The target is a type II toxin-antitoxin system HigB family toxin from Cytophagales.

Target sequence: MKRIISKKTLIDFANKHASSKQVLELWYDDVKSAKWINFNDIIYDYPSADVLNNHRVCFNIGGNKFRLIATINFRFSTVRINFIGTHAEYDKIKNASTIEKY

Starting nanobody (VHH), numbered sequentially along the chain: QVQLVESGGGLAQAGGSLRLSCAASGRTFSTNIMAWFRQPPGKEREFVAAGRRSSGSTYYADSVKGRFTISRDNAKNTVYLQMNSLKPEDTAVYYCAASVSDRVRSPRTYQYWGQGTQVTVSS

The two are predicted to dock like this:
Amino acid sequence: MKRIISKKTLIDFANKHASSKQVLELWYDDVKSAKWINFNDIIYDYPSADVLNNHRVCFNIGGNKFRLIATINFRFSTVRINFIGTHAEYDKIKNASTIEKY
Amino acid sequence: QVQLVESGGGLAQAGGSLRLSCAASGRTFSTNIMAWFRQPPGKEREFVAAGRRSSGSTYYADSVKGRFTISRDNAKNTVYLQMNSLKPEDTAVYYCAASVSDRVRSPRTYQYWGQGTQVTVSS
């Protein structure tokens, strides 16, 4: 993907959750190099991920420790991070398709 | 660190079966995925099967789906690959691998590798 918006969101989360740092760096680098053209490509690479409404995907990060919600624009090859949190924080979300938590 | 040791490779006839084992030791709780890869003669390493630790979910390459089964014994920290209906095309060095990542099928995302076990399937 050409752009991930934003790496700062991941850095800030990793500063609060040190165990997430390595796996988020791996996720960022992997997504940056990925050539996804549809959601099936994403699920092929990340089979535990869930496709949501509003062009969003929820990734499992570090097994079941963290959840990352991103909006995917395939036309512009852009990934926008809407949410990163612990599994427990994710479970409290009212609507994962509309959340804008960093 | 995680150390991985494969066993159970050998010679089989087409249509036969083999069971591979991968014993894991060290900080095994830090890994999310354990997988089998194989390298056929003169080819690149390719994905075979994987198991996710958190959910128990399993994933297979299309070429082995329905013939191979990955399983795990958590008490022994051991992953198995039951290979049934073997074909000459299954001839390869089979590698056990483990990853802290959540990506399943790319070998470059796996941090820990065994030394490999040879599987040879004759016609």

All structures and binding outcomes described here come from computation, and none has been measured.

Round 1 applies V100N to CDR3 of the starting nanobody, which serves as the template until a better design displaces it. The replacement is disfavored by the calculation. V100 rests against Q22 in a target helix, whereas the asparagine variant cannot be placed on the target with confidence. Exchanging a small hydrocarbon side chain for an amide, which is costly to remove from water, probably weakens this packing. Valine stays.

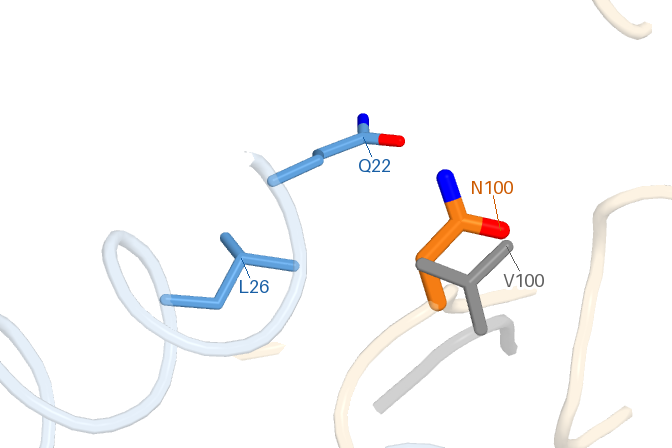
Close-up of V100N, with the old side chain in gray, the new one in orange and target residues Q22 and L26 in blue. In every panel, a dashed line is a polar contact in that particular model; the text goes by what most predictions agree on, which may be fewer bonds.

Round 2 tests V100T at the same position, and the variant ranks far worse than the template. No reliable bound structure emerges to show what becomes of the contact with target Q22. Threonine has nearly the shape of valine, with a hydroxyl in place of a methyl group. Taken with the asparagine result, this suggests that matching the shape is not enough and that the site prefers a nonpolar surface.

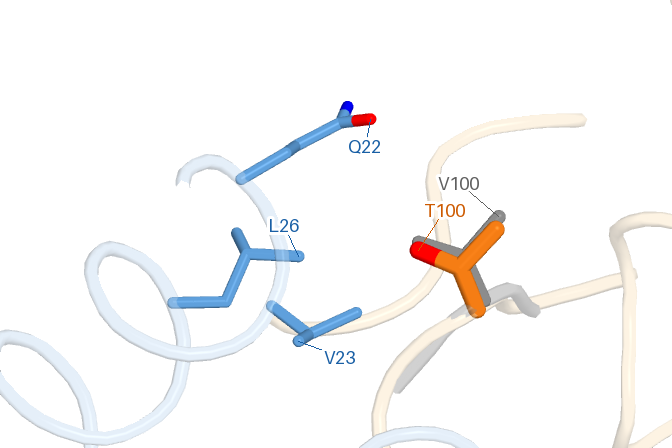
The V100T replacement beside target residues Q22, V23 and L26.

In round 3, Y59F in CDR2 underperforms in silico. The tyrosine of the template lies against P47 in a target loop, and with phenylalanine the model no longer settles on a binding arrangement. Phenylalanine retains the ring and lacks only the hydroxyl, which has no identified hydrogen bond to the target, so the contacts do not explain the decline. The template keeps Y59.

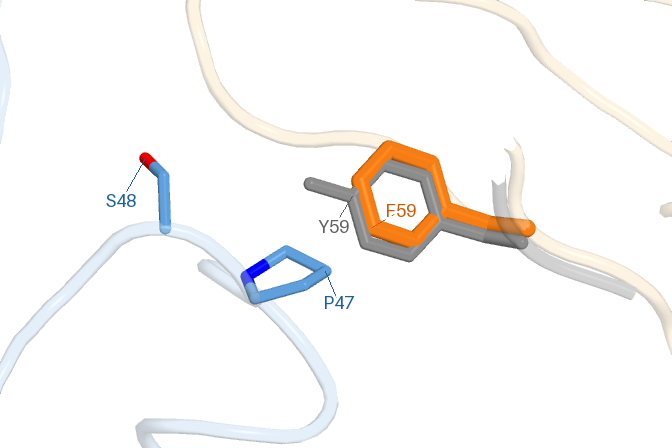
Y59F shown with target residues P47 and S48.

Round 4 introduces R103Y in CDR3, a replacement predicted to be damaging. R103 lies against target D30, D45 and Y46 and forms a salt bridge with D45, while the position of the tyrosine variant on the target is uncertain. Tyrosine offers a broad packing surface but no positive charge, and the loss of charge pairing with this acidic patch is a likely cause. Arginine is retained.

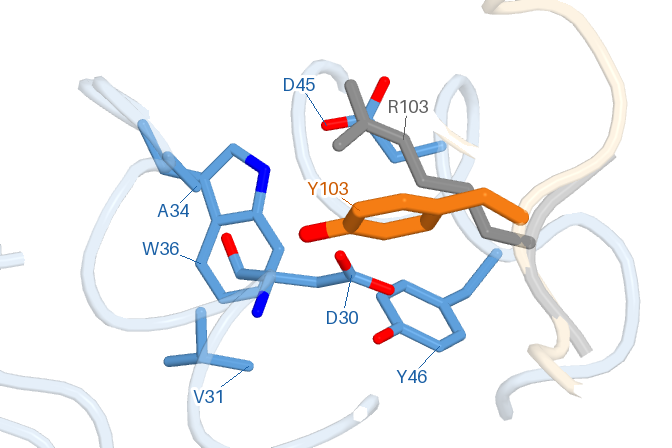
R103Y among target residues D30, V31, A34, W36, D45 and Y46.

With R105M, the CDR3 replacement of round 5, the nanobody is less likely to bind, by the model. R105 packs against target Y44 and forms a hydrogen bond to its backbone. The variant yields no dependable complex. Methionine is long and flexible like arginine, but its side chain cannot donate a hydrogen bond, so the polar tip of arginine may matter here. The template is unchanged.

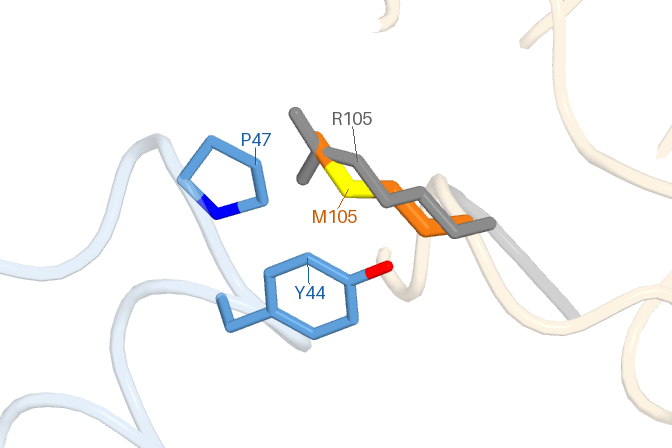
View of R105M with target residues Y44 and P47.

Round 6 combines S54D in CDR2 with V100I in CDR3, and the pair outperforms the template in silico. Where S54 touches target G63, D54 packs against target N64 and hydrogen-bonds to its backbone. I100 keeps the contact with target Q22 and also reaches L26, as suits a slightly longer aliphatic side chain facing a leucine. Either change could account for the gain, and their contributions cannot be separated. Both enter the template.

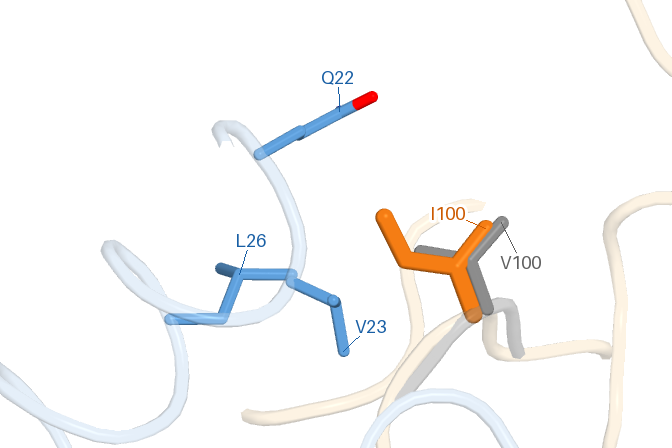
The V100I replacement with target residues Q22, V23 and L26.

Round 7 makes S55D in CDR2, which ranks about level with the template. Neither serine nor aspartate holds a lasting contact with the target at this position. Although it directly follows binder residue D54, the added carboxylate apparently finds nothing to pair with or to repel. It is not carried forward.

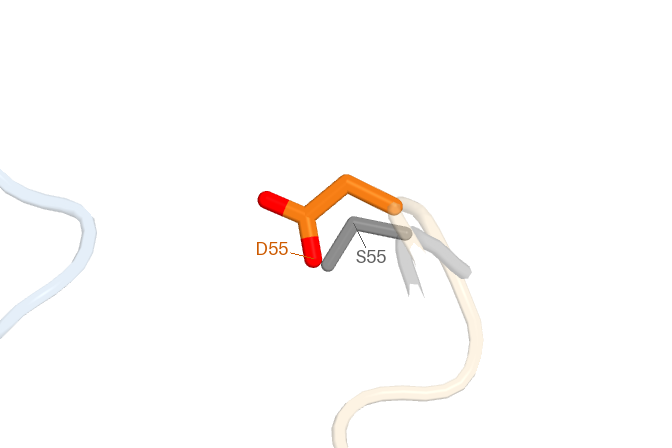
Close-up of S55D, with no target residue near enough to be drawn.

Round 8 pairs the CDR2 reversion D54S with Q111D in CDR3, a combination strongly disfavored by the calculation. In the template, D54 bonds to the backbone of target N64 and Q111 only grazes target L26. The variant has no trustworthy placement. Removing the D54 carboxylate may be costly, as may putting a charge near a leucine, but neither replacement is tested alone. Both are discarded.

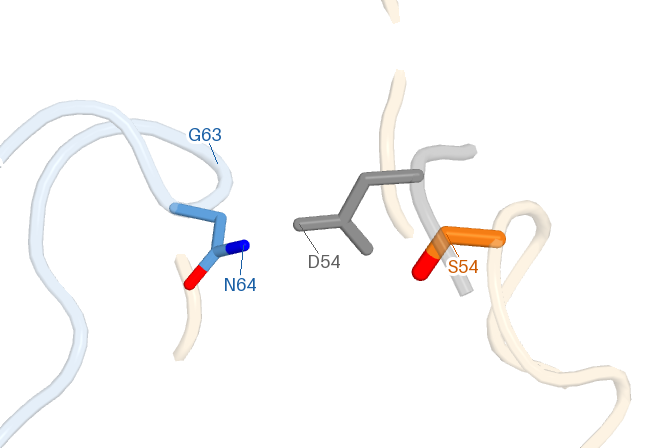
D54S next to target residues G63 and N64.

In round 9, T109S in CDR3 is predicted to be advantageous. Threonine and serine alike make only marginal contact with target D30, so the contacts offer no clear explanation. Serine keeps the hydroxyl while shedding a methyl group, which might let the loop settle more easily. S109 joins the template.

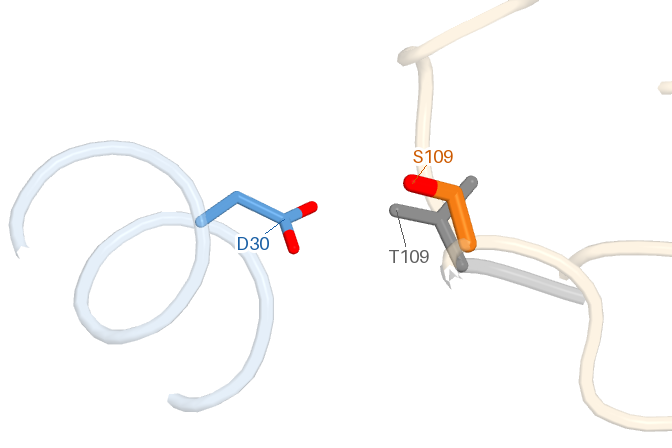
T109S shown with target residue D30.

Round 10 places T31I in CDR1, and the design ranks better. Neither the threonine nor the more hydrophobic isoleucine engages the target consistently. The benefit is therefore unexplained by direct contact and may be indirect, perhaps acting through the shape of CDR1. I31 is carried forward.

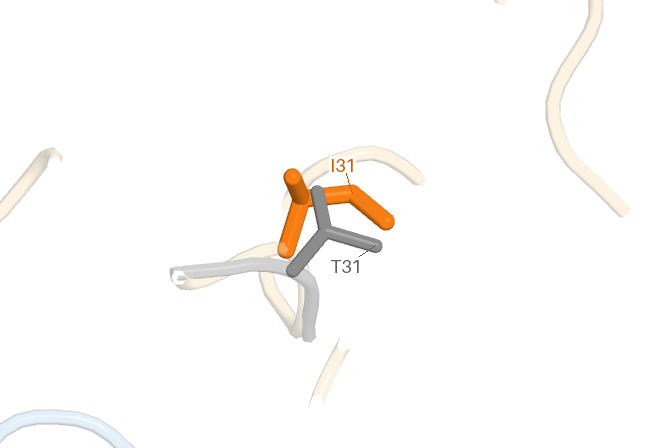
The T31I replacement, with no target residue within drawing distance.

Round 11 tests V104Y in CDR3, which underperforms in silico by a wide margin. V104 packs against target P47, and its backbone forms a hydrogen bond with the backbone of target D45. Tyrosine still meets P47, but the backbone bond is gone, and a new contact between binder I100 and target V23 does not make up the difference. The bulky ring probably shifts the main chain out of register, which is how a side-chain change can break a bond that involves no side chain. V104 stays.

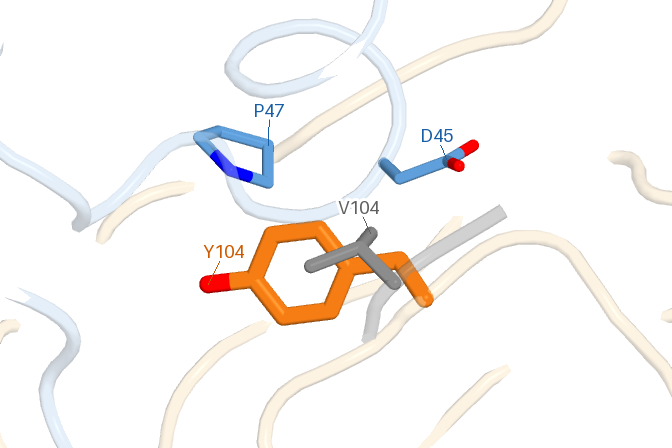
V104Y alongside target residues D45 and P47.

Round 12 returns to CDR2 with Y59D, which is predicted to be tolerated, leaving the ranking essentially unchanged. Aspartate contacts target P47 as tyrosine does, although a contact that D54 makes with target G63 in the current template is lost. An aromatic ring thus seems dispensable at position 59. Since phenylalanine fares worse on an earlier template, a polar group may be what tyrosine and aspartate usefully share, but the differing backgrounds make this tentative. Tyrosine is kept.

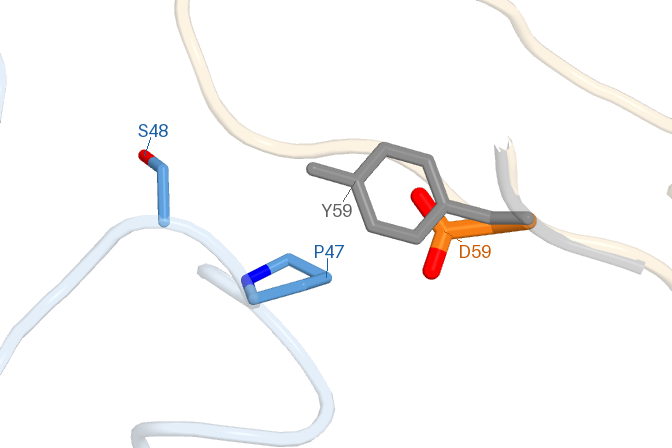
View of Y59D with target residues P47 and S48.

Round 13 changes adjacent CDR3 residues through D102S and R103F, and the result is much less likely to bind, by the model. In the template, D102 nestles against target Y46, I61 and G62 and hydrogen-bonds to the backbone of G62 and G63, while R103 now forms salt bridges with both D30 and D45 of the target. No well-defined complex is obtained for the variant. Serine is probably a poor substitute for a carboxylate against the glycine loop, and phenylalanine, like tyrosine earlier, cannot pair with the acidic patch. The share of each in the loss is unknown, and neither is adopted.

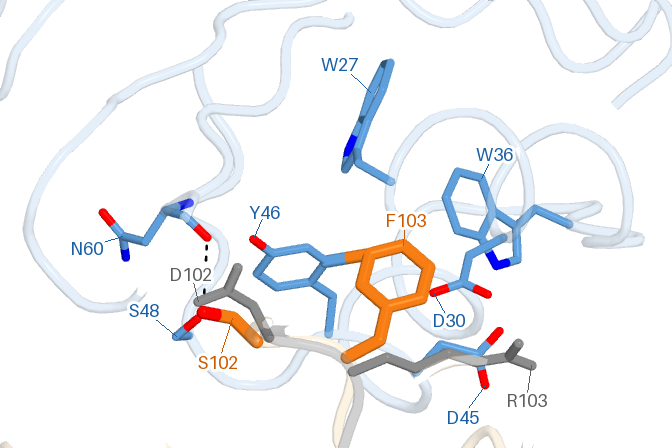
D102S and R103F with target residues W27, D30, W36, D45, Y46, S48 and N60.

In round 14, the CDR1 replacement I33L is favored by the calculation. Position 33 has no persistent contact with the target before or after, but binder I100 now packs against target V23 as well as Q22 and L26. Leucine differs from isoleucine only in its branching, so a small repacking within the nanobody may bring CDR3 closer to the target helix. The L33 design becomes the template.

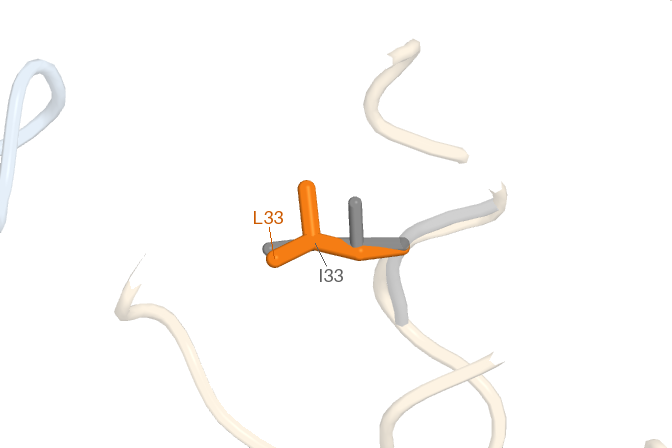
Close-up of I33L, with no target residue close enough to appear.

Round 15 makes F29L, also in CDR1, and is predicted to be roughly neutral. F29 has no stable contact with the target, and leucine merely brushes target K65. The replacement preserves hydrophobic character, and so faint a contact probably adds little. The template retains phenylalanine.

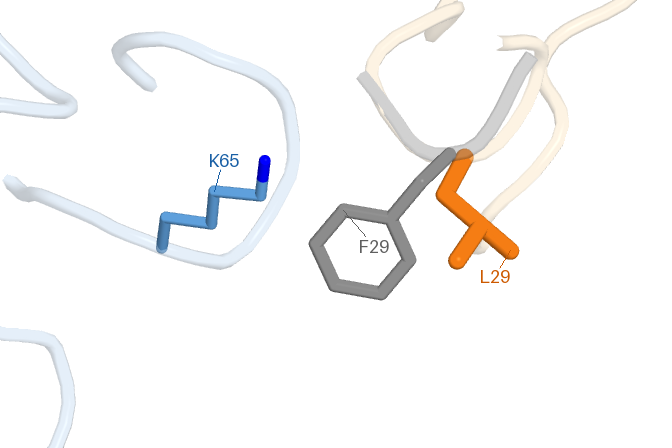
F29L shown with target residue K65.

Round 16 introduces R103P and R105M together in CDR3, and the pair is predicted to be severely damaging. The template uses R103 for salt bridges to target D30 and D45, and R105 for packing and a backbone hydrogen bond at target Y44. Without these arginines, the model cannot position the nanobody reliably. Proline removes the charge and also restricts the backbone, which may distort the loop. R105M is already unfavorable alone in round 5, so the loss cannot be assigned wholly to proline. Both arginines stay.

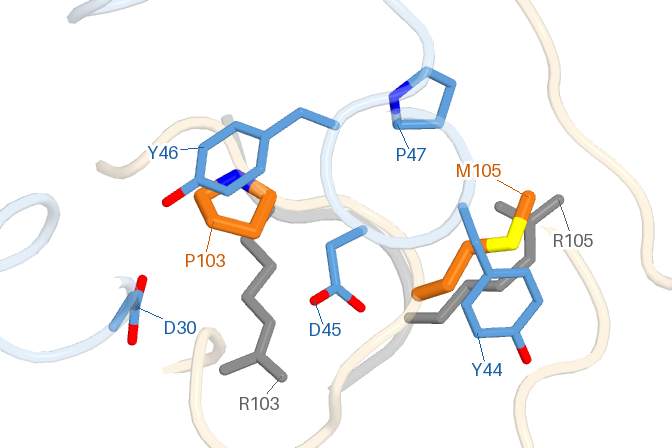
R103P and R105M with target residues D30, Y44, D45, Y46 and P47.

Round 17 tests I100Y in CDR3, and the variant ranks far worse. Tyrosine keeps the contacts with target Q22 and V23 but loses the one with L26. Elsewhere, binder R52 no longer packs against target S48, while binder S109 gains a hydrogen bond to target D30. These scattered changes suggest that the large, hydroxyl-bearing ring fits the helix poorly and shifts the nanobody on the target. Isoleucine is retained.

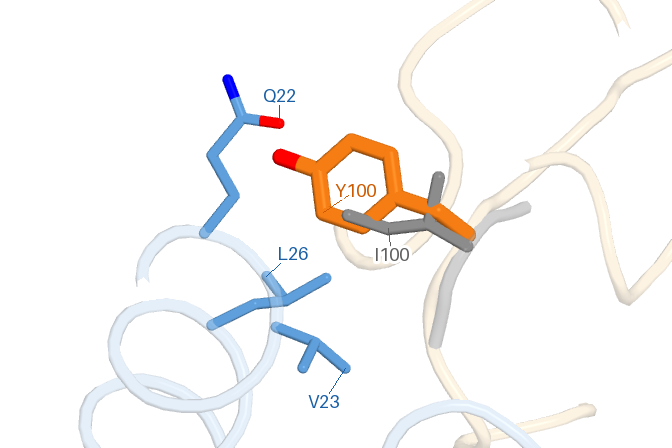
I100Y beside target residues Q22, V23 and L26.

The best design overall is the template established in round 14, which carries T31I, I33L, S54D, V100I and T109S. It ranks far better than the starting nanobody, and its interface is predicted with confidence.

Final sequence: QVQLVESGGGLAQAGGSLRLSCAASGRTFSINLMAWFRQPPGKEREFVAAGRRDSGSTYYADSVKGRFTISRDNAKNTVYLQMNSLKPEDTAVYYCAASISDRVRSPRSYQYWGQGTQVTVSS

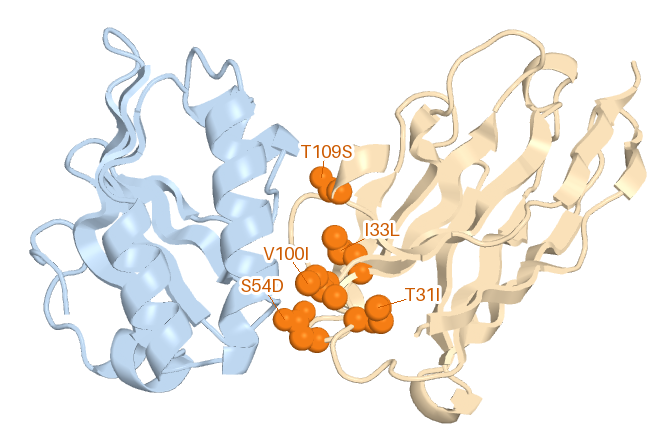
The whole final complex, with the target in pale blue, the binder in pale orange and the side chains that differ from the start as orange spheres.

Against this target, the predictions favor an interface carried mainly by CDR3. Position 100 is best served by a medium-sized aliphatic side chain, with isoleucine covering target Q22, V23 and L26. The favored designs keep aspartate at 102 to engage the backbone of target G62 and G63, and arginine at 103 to pair with target D30 and D45, although D102 is never replaced alone. A compact valine at 104 preserves the backbone bond to target D45, and arginine at 105 holds target Y44. Binder R108 bonds to target S33, but its importance is untested.

In CDR2, the preferred design has R52, also untested, at target S48 and aspartate at 54 against target G63 and N64, with the caveat that D54 and I100 arrive together. Position 59 accepts tyrosine or aspartate against target P47. The calculation also favors I31, L33 and S109 in the binder, modest changes at positions with little or no direct contact.

The predictions argue against polar or bulky aromatic residues at 100, a large ring at 104, phenylalanine at 59 and uncharged replacements for the arginines at 103 and 105. They also disfavor D54S with Q111D and D102S with R103F, each known only as a pair.